Reading an antibody interface with ribosomal protein eL38

The starting design is an antibody Fv whose heavy and light chain loops sit against human large ribosomal subunit protein eL38. All structures and outcomes here are predictions from a structural model, plausible but untested by experiment.

Target: MPRKIEEIKDFLLTARRKDAKSVKIKKNKDNVKFKVRCSRYLYTLVITDKEKAEKLKQSLPPGLAVKELK

Starting design: VH: EVQLVQSGAEVKKPGESLKISCKGSGYGFIYSWIAWVRQMPGKGLEWMGMILIKYSITRYSPSFQGQVTISADKSITTAYLQWSSLKASDTAMYYCARDNSRTNVADAYWGQGTLVTVSS VL: DIVMTQTPLSSPVTLGQPASISCRSSQSLLASDGNNWLSWLQQRPGQPPRLLIYKASNRASGVPDRFSGSGAGTDFTLKISRVEAEDVGVYYCMQDLGGSVTFGGGTKVEIK

Computed backbone of the complex, before any changes:
């Protein structure tokens, strides 16, 4: 069941969970979506500011697989 | 080059409060995790916790949860480690370190250390 | 927490001879990105630690090529091919995968 995350802080905390498996990043026309797959849920953050989205990539945890989608 | 500059040595008595600092330079500092590491005299390294300054996200080692406060001031690119009431067992060298691992940069930077001596 | 066990605790070495330090983790350090997230640090006497090796086998900037890291999963090795006087100090393995950072207990390298 997908879960929406409203805040960048909460997304980063979710991505640092022991059960976080990967992050997928999709750039859409009007936003950028970051999706972190955990054991039970897929958590989604939507960012409309492109600069904030680029900075978020720098803050992702070590060891987590990151894939940028087309 | 990124540098981490820590505040100077401290001599304190049990029960006193203390706040020590770690100031970063260089671009991107506030987007990196900054760790605090304790080294008791003659002992190894112990991770105390870390902060991501931009978003004020802190993580604490279970051993240090509730014992110290990690905070930051992003406007001056500075992380802090503080005690509300020092104990003699807090006598140690305290390091801050910047984690660059996410960016695949070959560097991890350590501050020069802050010696804290707590004696009655 | 991931427990990091280093051996030996002390490694006295004749100048110019090799040294080998082992680190074993209680859980695999192979991450979902395909890398082994294991670092080696050097702490010379009276100095802060510095990074030697990251992602198990990559030398950090400015680290001489006599230092090499190897291993995967739970077993890792740091080798110094020819120990020099400046290599005296304590070496630590470190991991940052389980949401907490942990260090090995340290290995003291000294000239005998």
């Amino acid at each position: 069941m997908p879960r929406k995350i409203e805040e960048i802080k909460d997304f980063l905390l979710t991505a640092r969970r022991k059960d976080a498996k990967s992050v997928k990043i999709k750039k859409n026309k009007d936003n950028v979506k970051f999706k972190v797959r955990c054991s039970r849920y897929l958590y989604t953050l939507v960012i409309t500011d492109k600069e904030k989205a680029e900075k978020l990539k720098q803050s992702l945890p070590p060891g987590l697989a990151v894939k940028e989608l087309k | 080059e990124v540098q981490l500059v820590q505040s100077g040595a401290e001599v304190k008595k049990p029960g006193e409060s203390l706040k020590i600092s770690c100031k970063g330079s260089g671009y991107g500092f506030i987007y990196s995790w900054i760790a605090w590491v304790r080294q008791m005299p003659g002992k190894g390294l112990e991770w105390m916790g870390m902060i991501l300054i931009k978003y004020s996200i802190t993580r604490y080692s279970p051993s240090f949860q509730g014992q110290v406060t990690i905070s930051a001031d992003k406007s001056i690119t500075t992380a802090y480690l503080q005690w509300s009431s020092l104990k003699a067992s807090d006598t140690a060298m305290y390091y801050c370190a910047r984690d660059n691992s996410r960016t695949n940069v070959a560097d991890a930077y350590w501050g020069q250390g802050t010696l804290v001596t707590v004696s009655s | 927490d991931i427990v990091m066990t280093q051996t030996p605790l002390s490694s006295p070495v004749t100048l110019g001879q090799p040294a080998s330090i082992s680190c074993r983790s209680s859980q695999s350090l192979l991450a979902s990105d395909g890398n082994n997230w294991l670092s080696w640090l050097q702490q010379r006497p009276g100095q802060p630690p510095r990074l030697l090796i990251y992602k198990a086998s990559n030398r950090a900037s400015g680290v001489p090529d006599r230092f090499s890291g190897s291993g995967a999963g739970t077993d890792f090795t740091l080798k110094i091919s020819r120990v020099e006087a400046e290599d005296v100090g304590v070496y630590y393995c470190m991991q940052d995968l389980g949401g907490s950072v942990t260090f090995g207990g340290g290995t003291k390298v000294e000239i005998k």

Numbering runs sequentially along each chain, without an antibody scheme. In CDR-H2, heavy Leu52, Tyr55 and Ile57 cover target helix residues Ile8, Lys9, Leu12, Leu13 and Ser59. Heavy Trp33 rests on target Arg16, which also lies near the like-charged heavy Arg59. Heavy Arg102 and the light chain hold the target loop from Leu60 to Ala65. Each round makes replacements in the parent, the best design so far.

Round 1. Does light Ser32→Gln gain or lose affinity compared with the parent?

Prediction: Neither; affinity is about conserved. In CDR-L1, serine hydrogen-bonds to the backbone of target Lys21, Gly63 and Ala65. Glutamine keeps the backbone-to-backbone bond with Gly63 and leans on Lys21, apparently an even trade. The parent stays.

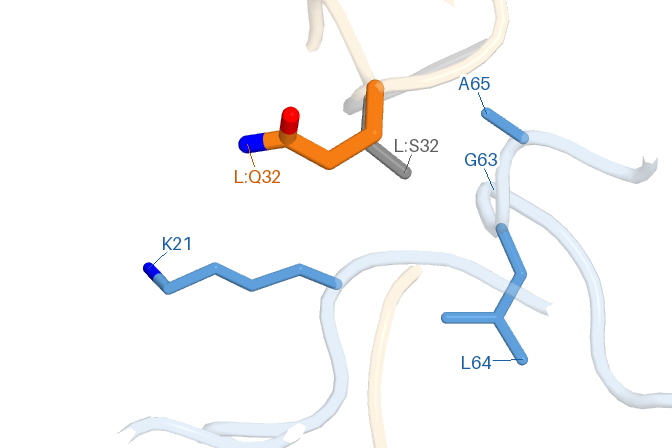
Light Ser32→Gln, with the old side chain gray, the new one orange, and target Lys21, Gly63, Leu64 and Ala65 blue. Only one of the repeated predictions is pictured each time, with dashes for its possible hydrogen bonds; a bond that most other predictions lack is treated as absent in the text.

Round 2. Do heavy Tyr31→Ser, heavy Trp33→Tyr and light Asp33→Gln tighten or loosen the complex?

Prediction: Neither; the pose changes but holds about as well, and the parent stays. The small serine gives up tyrosine's contacts with target Lys55 and Ser59. Heavy Tyr33 meets target Leu13 as well as Arg16, while light Gln33 leaves target Gly63 and Ala65 for the backbone of Ala20.

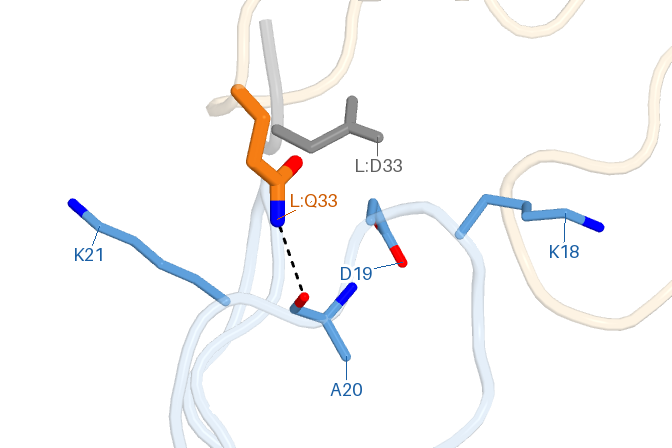
Light Asp33→Gln near target Lys18 to Lys21, with the old binder laid onto the new pose.

Round 3. Is binding better after heavy Ser56→Trp, or not?

Prediction: Not; it is worse. Serine only grazes target Lys9, and with tryptophan the model cannot place the binder reliably. A bulky ring may disturb the neighboring heavy Tyr55 and Ile57.

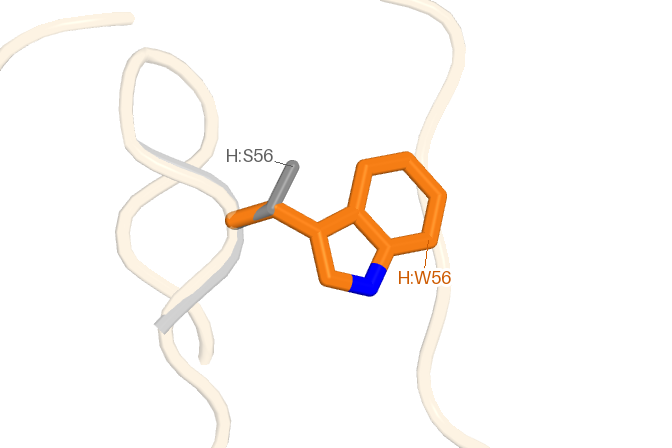
Heavy Ser56→Trp, with no target residue close enough to draw.

Round 4. Good or bad for binding: heavy Tyr31→Phe with heavy Tyr55→Lys?

Prediction: Very bad. No dependable pose emerges. Phenylalanine removes a hydroxyl from the ring beside target Lys55, and lysine puts a charge where a ring covers target Ile8 and Leu12. Losing that hydrophobic cover is a plausible cause, but neither replacement is tested alone.

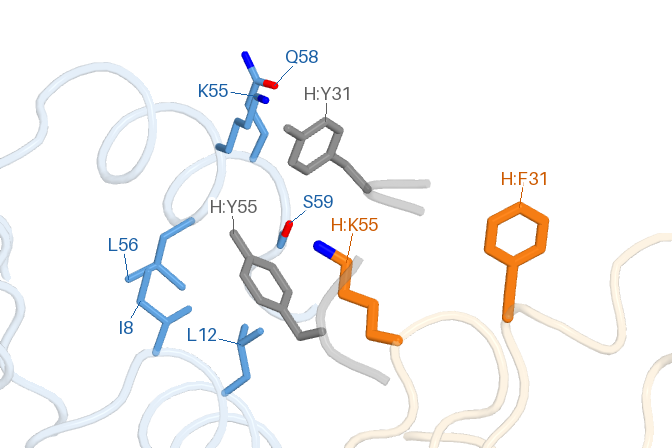
Heavy Tyr55→Lys and Tyr31→Phe with target Ile8, Leu12, Lys55 and Ser59.

Round 5. Does the variant with heavy Arg102→Ile, light Ser32→Gln and light Gly99→Trp gain or lose affinity?

Prediction: It gains affinity and becomes the parent. In CDR-H3, arginine's bonds to the backbone of target Pro61 and Leu64 give way to isoleucine's nonpolar contact with Val66. Light Trp99 reaches target Lys18, where glycine has no lasting partner, and light Gln32 only brushes the target. Heavy Arg59 also stops crowding target Arg16. No single replacement can take the credit.

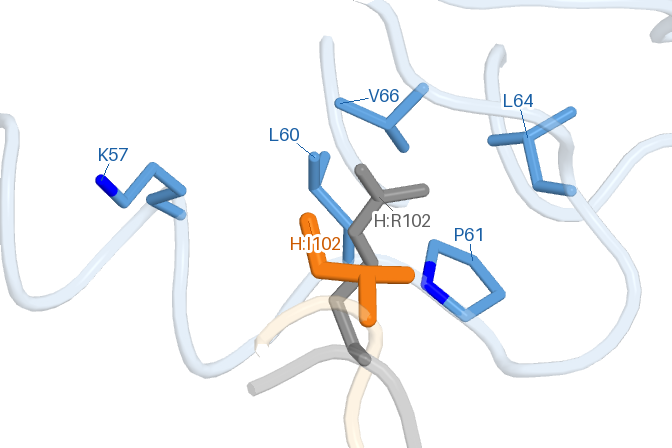
Heavy Arg102→Ile among target Leu60, Pro61, Leu64 and Val66, with the old binder laid onto the new pose.

Round 6. Do heavy Asn104→Arg and light Asp96→Glu tighten or loosen the complex?

Prediction: They tighten it, and both carry forward. Asparagine has no steady contact, whereas the longer arginine just reaches target Val66. Light Glu96 keeps aspartate's backbone bond to target Gly63. These small changes do not explain the gain.

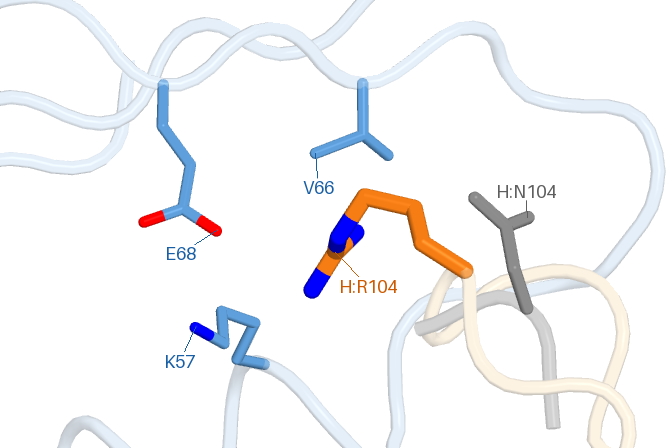
Heavy Asn104→Arg with target Lys57, Val66 and Glu68.

Round 7. Is binding better after heavy Ile102→Arg and heavy Arg104→Asn, or not?

Prediction: Not; it is far worse. Heavy Arg102 keeps isoleucine's current contact with target Pro62 and recovers its old backbone bonds, but heavy Asn104 loses touch with the target. Heavy Trp33 also leaves target Pro61 and Pro62, which suggests that arginine at 102 makes its bonds at the expense of packing elsewhere.

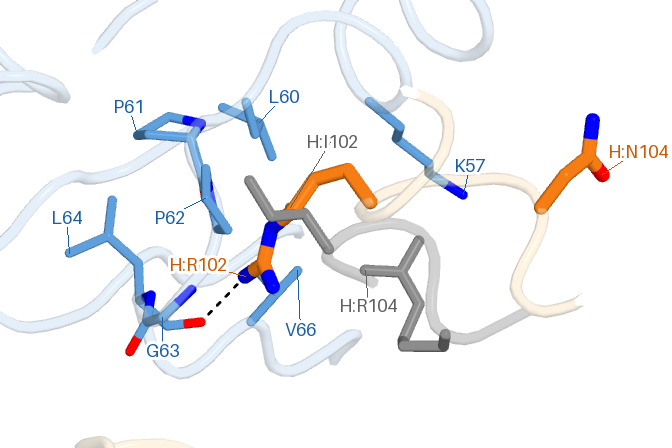
Heavy Ile102→Arg and Arg104→Asn with target Leu60 to Leu64 and Val66.

Round 8. Good or bad for binding: heavy Ile102→Arg with light Trp99→Gly?

Prediction: Probably bad, so the parent stays. Arginine lies against target Pro62, as isoleucine does. Light Gly99 exchanges packing on target Lys18 for a backbone bond with Pro62, and light Glu96 loses its bond to target Gly63. The contacts do not identify a culprit.

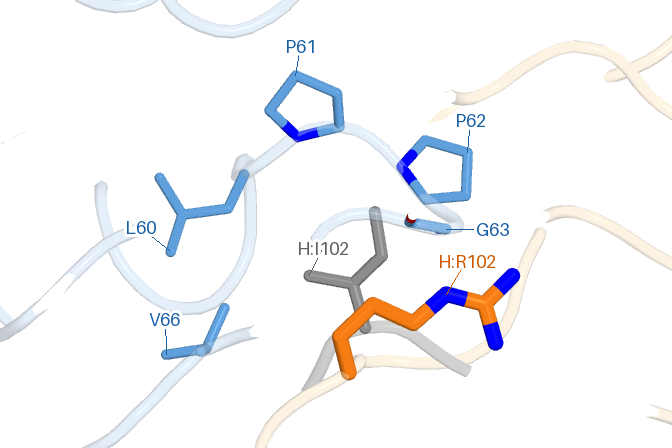
Heavy Ile102→Arg with target Leu60 to Gly63 and Val66.

Round 9. Does heavy Ile102→Phe gain or lose affinity?

Prediction: Neither; affinity holds about steady and the parent stays. The ring settles on target Gln58 instead of Pro62. Heavy Ser101 gains bonds to the backbone of target Lys57 and Gln58, perhaps offsetting the lost bond between light Glu96 and target Gly63.

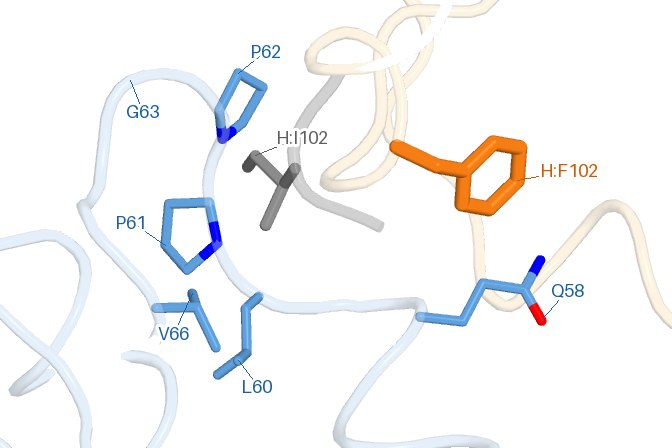
Heavy Ile102→Phe with target Gln58, Pro62 and their neighbors.

Round 10. Do heavy Ile102→Tyr and light Glu96→His tighten or loosen the complex?

Prediction: They loosen it. Tyrosine leaves target Pro62 and bonds to the backbone of Lys57 and Gln58. Histidine loses the bond to target Gly63, and heavy Leu52 comes off target Leu12. Since phenylalanine is tolerated, the extra hydroxyl or the histidine seems a likelier cause than ring size.

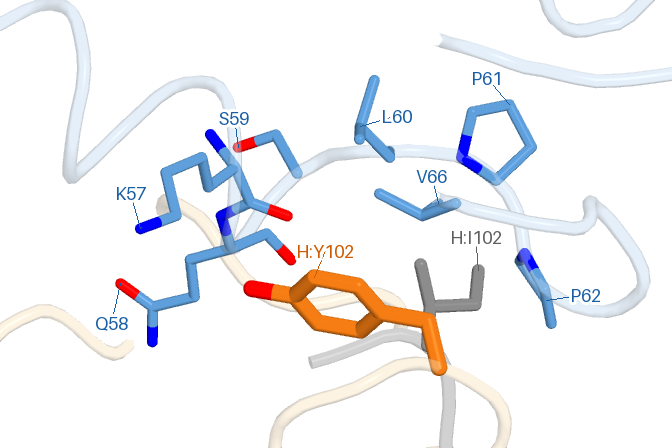
Heavy Ile102→Tyr with target Lys57 to Pro62 and Val66.

Round 11. Is binding better after heavy Ser101→Met, or not?

Prediction: Not better; it is essentially unchanged, and serine stays. Serine skims target Pro62, while methionine finds no stable partner, so its hydrophobic length seems to go unused.

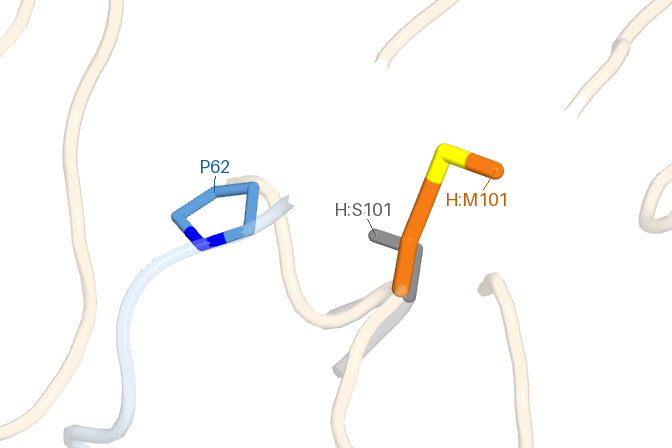
Heavy Ser101→Met with target Pro62.

Round 12. Good or bad for binding: heavy Ile57→Tyr, heavy Ser101→Ile and light Ala31→Trp?

Prediction: Very bad. The model finds no trustworthy arrangement. Of the original residues, only heavy Ile57 is well packed, against target Leu13 and Arg16. Tyrosine may fit poorly there, though added bulk at either other site could also be responsible.

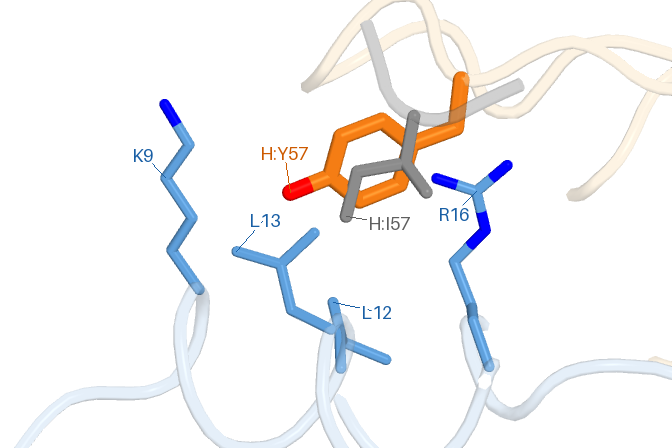
Heavy Ile57→Tyr with target Lys9, Leu12, Leu13 and Arg16.

Round 13. Does light Trp99→Gly alone gain or lose affinity?

Prediction: It gains affinity and becomes the parent. Tryptophan's contact with target Lys18 goes, but light Gly99 pairs its backbone with target Pro62, and light Gly98 takes over from light Glu96 in bonding to target Gly63. Glycine probably lets CDR-L3 lie closer to this loop. This variant differs from that of round 8 only at heavy 102, which points to arginine as the liability there.

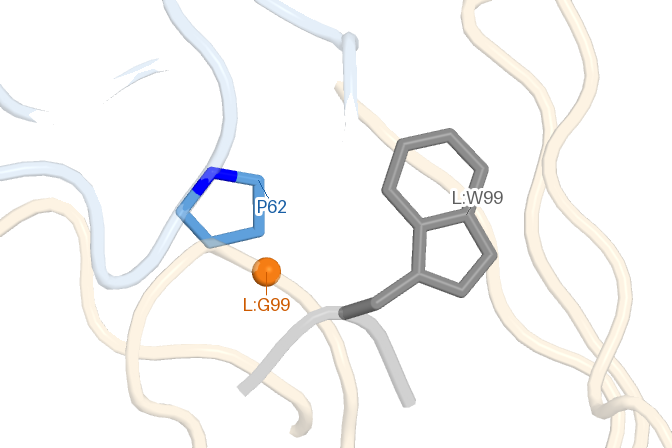
Light Trp99→Gly with target Pro62, with the old binder laid onto the new pose.

Round 14. Does light Gln32→Ser tighten or loosen the complex?

Prediction: It loosens the complex. Glutamine hydrogen-bonds to target Ser22, which the shorter serine hardly reaches. Heavy Arg59 also loses its packing on target Arg16 while their like charges sit close. The two residues perform alike in round 1, so glutamine's value seems to depend on the surrounding design.

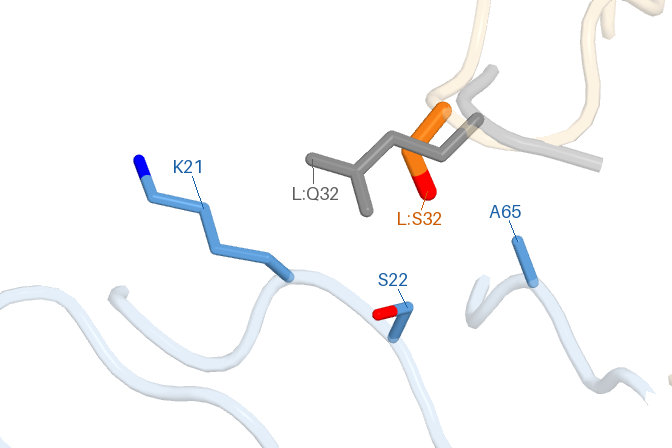
Light Gln32→Ser with target Lys21, Ser22 and Ala65.

Round 15. Is binding better after heavy Asp99→Ser, or not?

Prediction: Not better; it is about the same, and aspartate stays. Serine retains little of aspartate's contact with target Pro62. New bonds from heavy Ser101 to the backbone of target Lys57 and Gln58 may compensate.

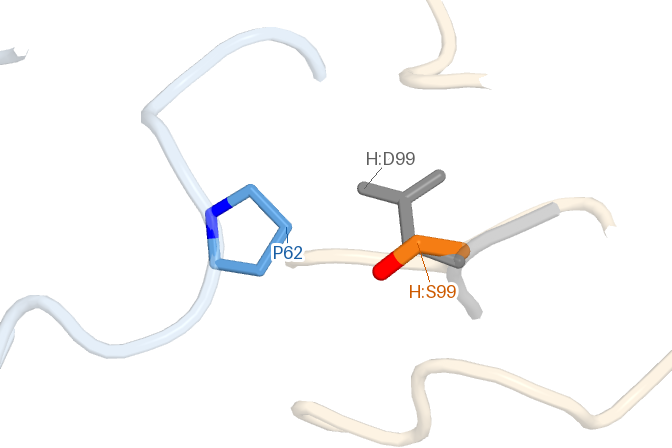
Heavy Asp99→Ser with target Pro62.

Round 16. Good or bad for binding: heavy Val105→Thr?

Prediction: Neither good nor bad, so valine stays. Valine only grazes target Pro62 and threonine makes no lasting contact, consistent with a peripheral site that accepts a polar group of similar size.

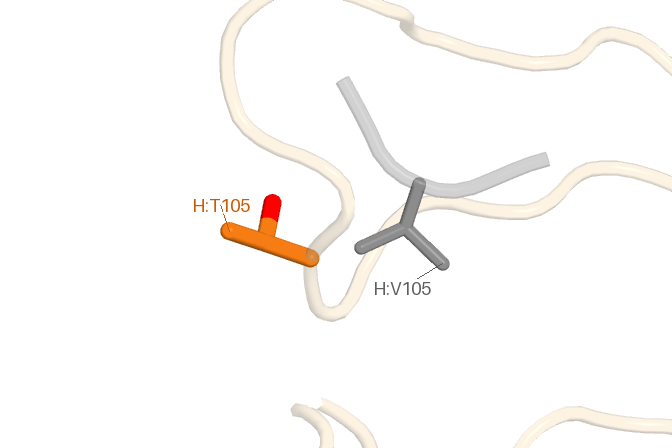
Heavy Val105→Thr, with the old binder laid onto the new pose and no target residue close enough to draw.

Round 17. Does the variant with heavy Thr58→His, heavy Arg59→Lys and light Gly99→Val gain or lose affinity?

Prediction: It loses a great deal. Histidine preserves threonine's backbone bond to target Arg16. Lysine still lies against Arg16 but lacks arginine's bond to its backbone. Valine, like tryptophan, meets target Lys18, and the CDR-L3 backbone bonds to target Pro62 and Gly63 disappear. Losses on either chain could account for the drop.

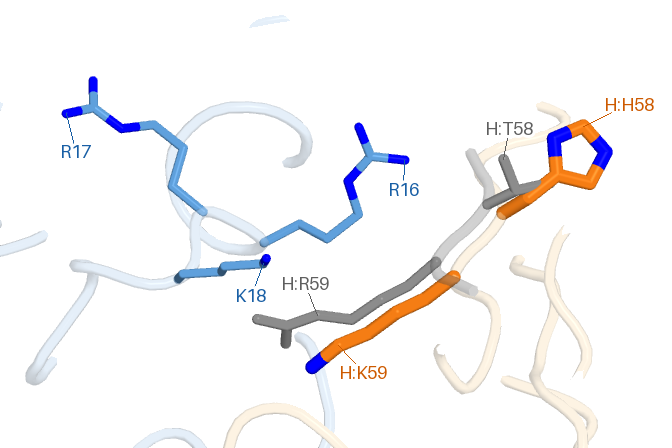
Heavy Arg59→Lys and Thr58→His with target Arg16, Arg17 and Lys18.

The best design overall comes from round 13 and is predicted to bind far better than the start, with a confidently modelled interface. It carries heavy Arg102→Ile, heavy Asn104→Arg, light Ser32→Gln and light Asp96→Glu.

Final design: VH: EVQLVQSGAEVKKPGESLKISCKGSGYGFIYSWIAWVRQMPGKGLEWMGMILIKYSITRYSPSFQGQVTISADKSITTAYLQWSSLKASDTAMYYCARDNSITRVADAYWGQGTLVTVSS VL: DIVMTQTPLSSPVTLGQPASISCRSSQSLLAQDGNNWLSWLQQRPGQPPRLLIYKASNRASGVPDRFSGSGAGTDFTLKISRVEAEDVGVYYCMQELGGSVTFGGGTKVEIK

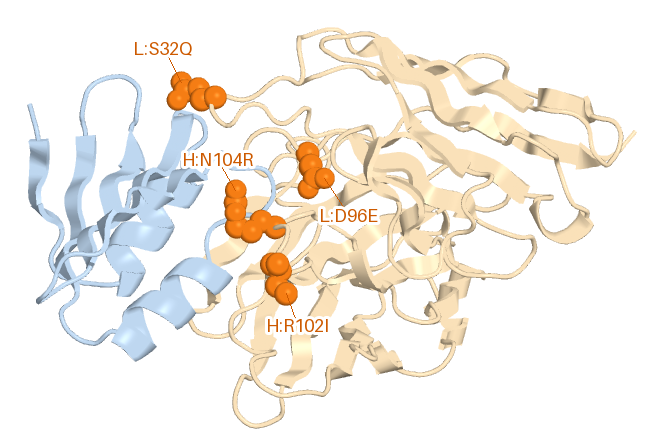
The final complex, with the target pale blue, the binder pale orange and side chains that differ from the start as orange spheres.

On the target helix bearing Ile8, Leu12 and Leu13, the predictions favor aromatic and aliphatic cover from heavy Leu52, Tyr55 and Ile57, with heavy Arg59 bonding to the backbone of target Arg16. The rings of heavy Tyr31 and Trp33 cover target Lys55 and the Pro61–Pro62 pair, respectively.

Along the target loop, they favor partners for the exposed backbone. In the final model heavy Arg104 bonds to target Pro61 and Leu64, as Arg102 does at the start, and heavy 102 does better as a hydrophobic isoleucine or phenylalanine. Light Gly98 and Gly99 meet the loop backbone directly, and light Gln32 has the length to reach target Ser22. Heavy 99, 101 and 105 tolerate the single replacements tried.

The predictions argue against tryptophan at heavy 56 or light 99, and against restoring serine at light 32. Lysine at heavy 55 or 59, tyrosine at heavy 57 or 102, histidine at light 96 and valine at light 99 also deserve caution, although each is tried only alongside other replacements.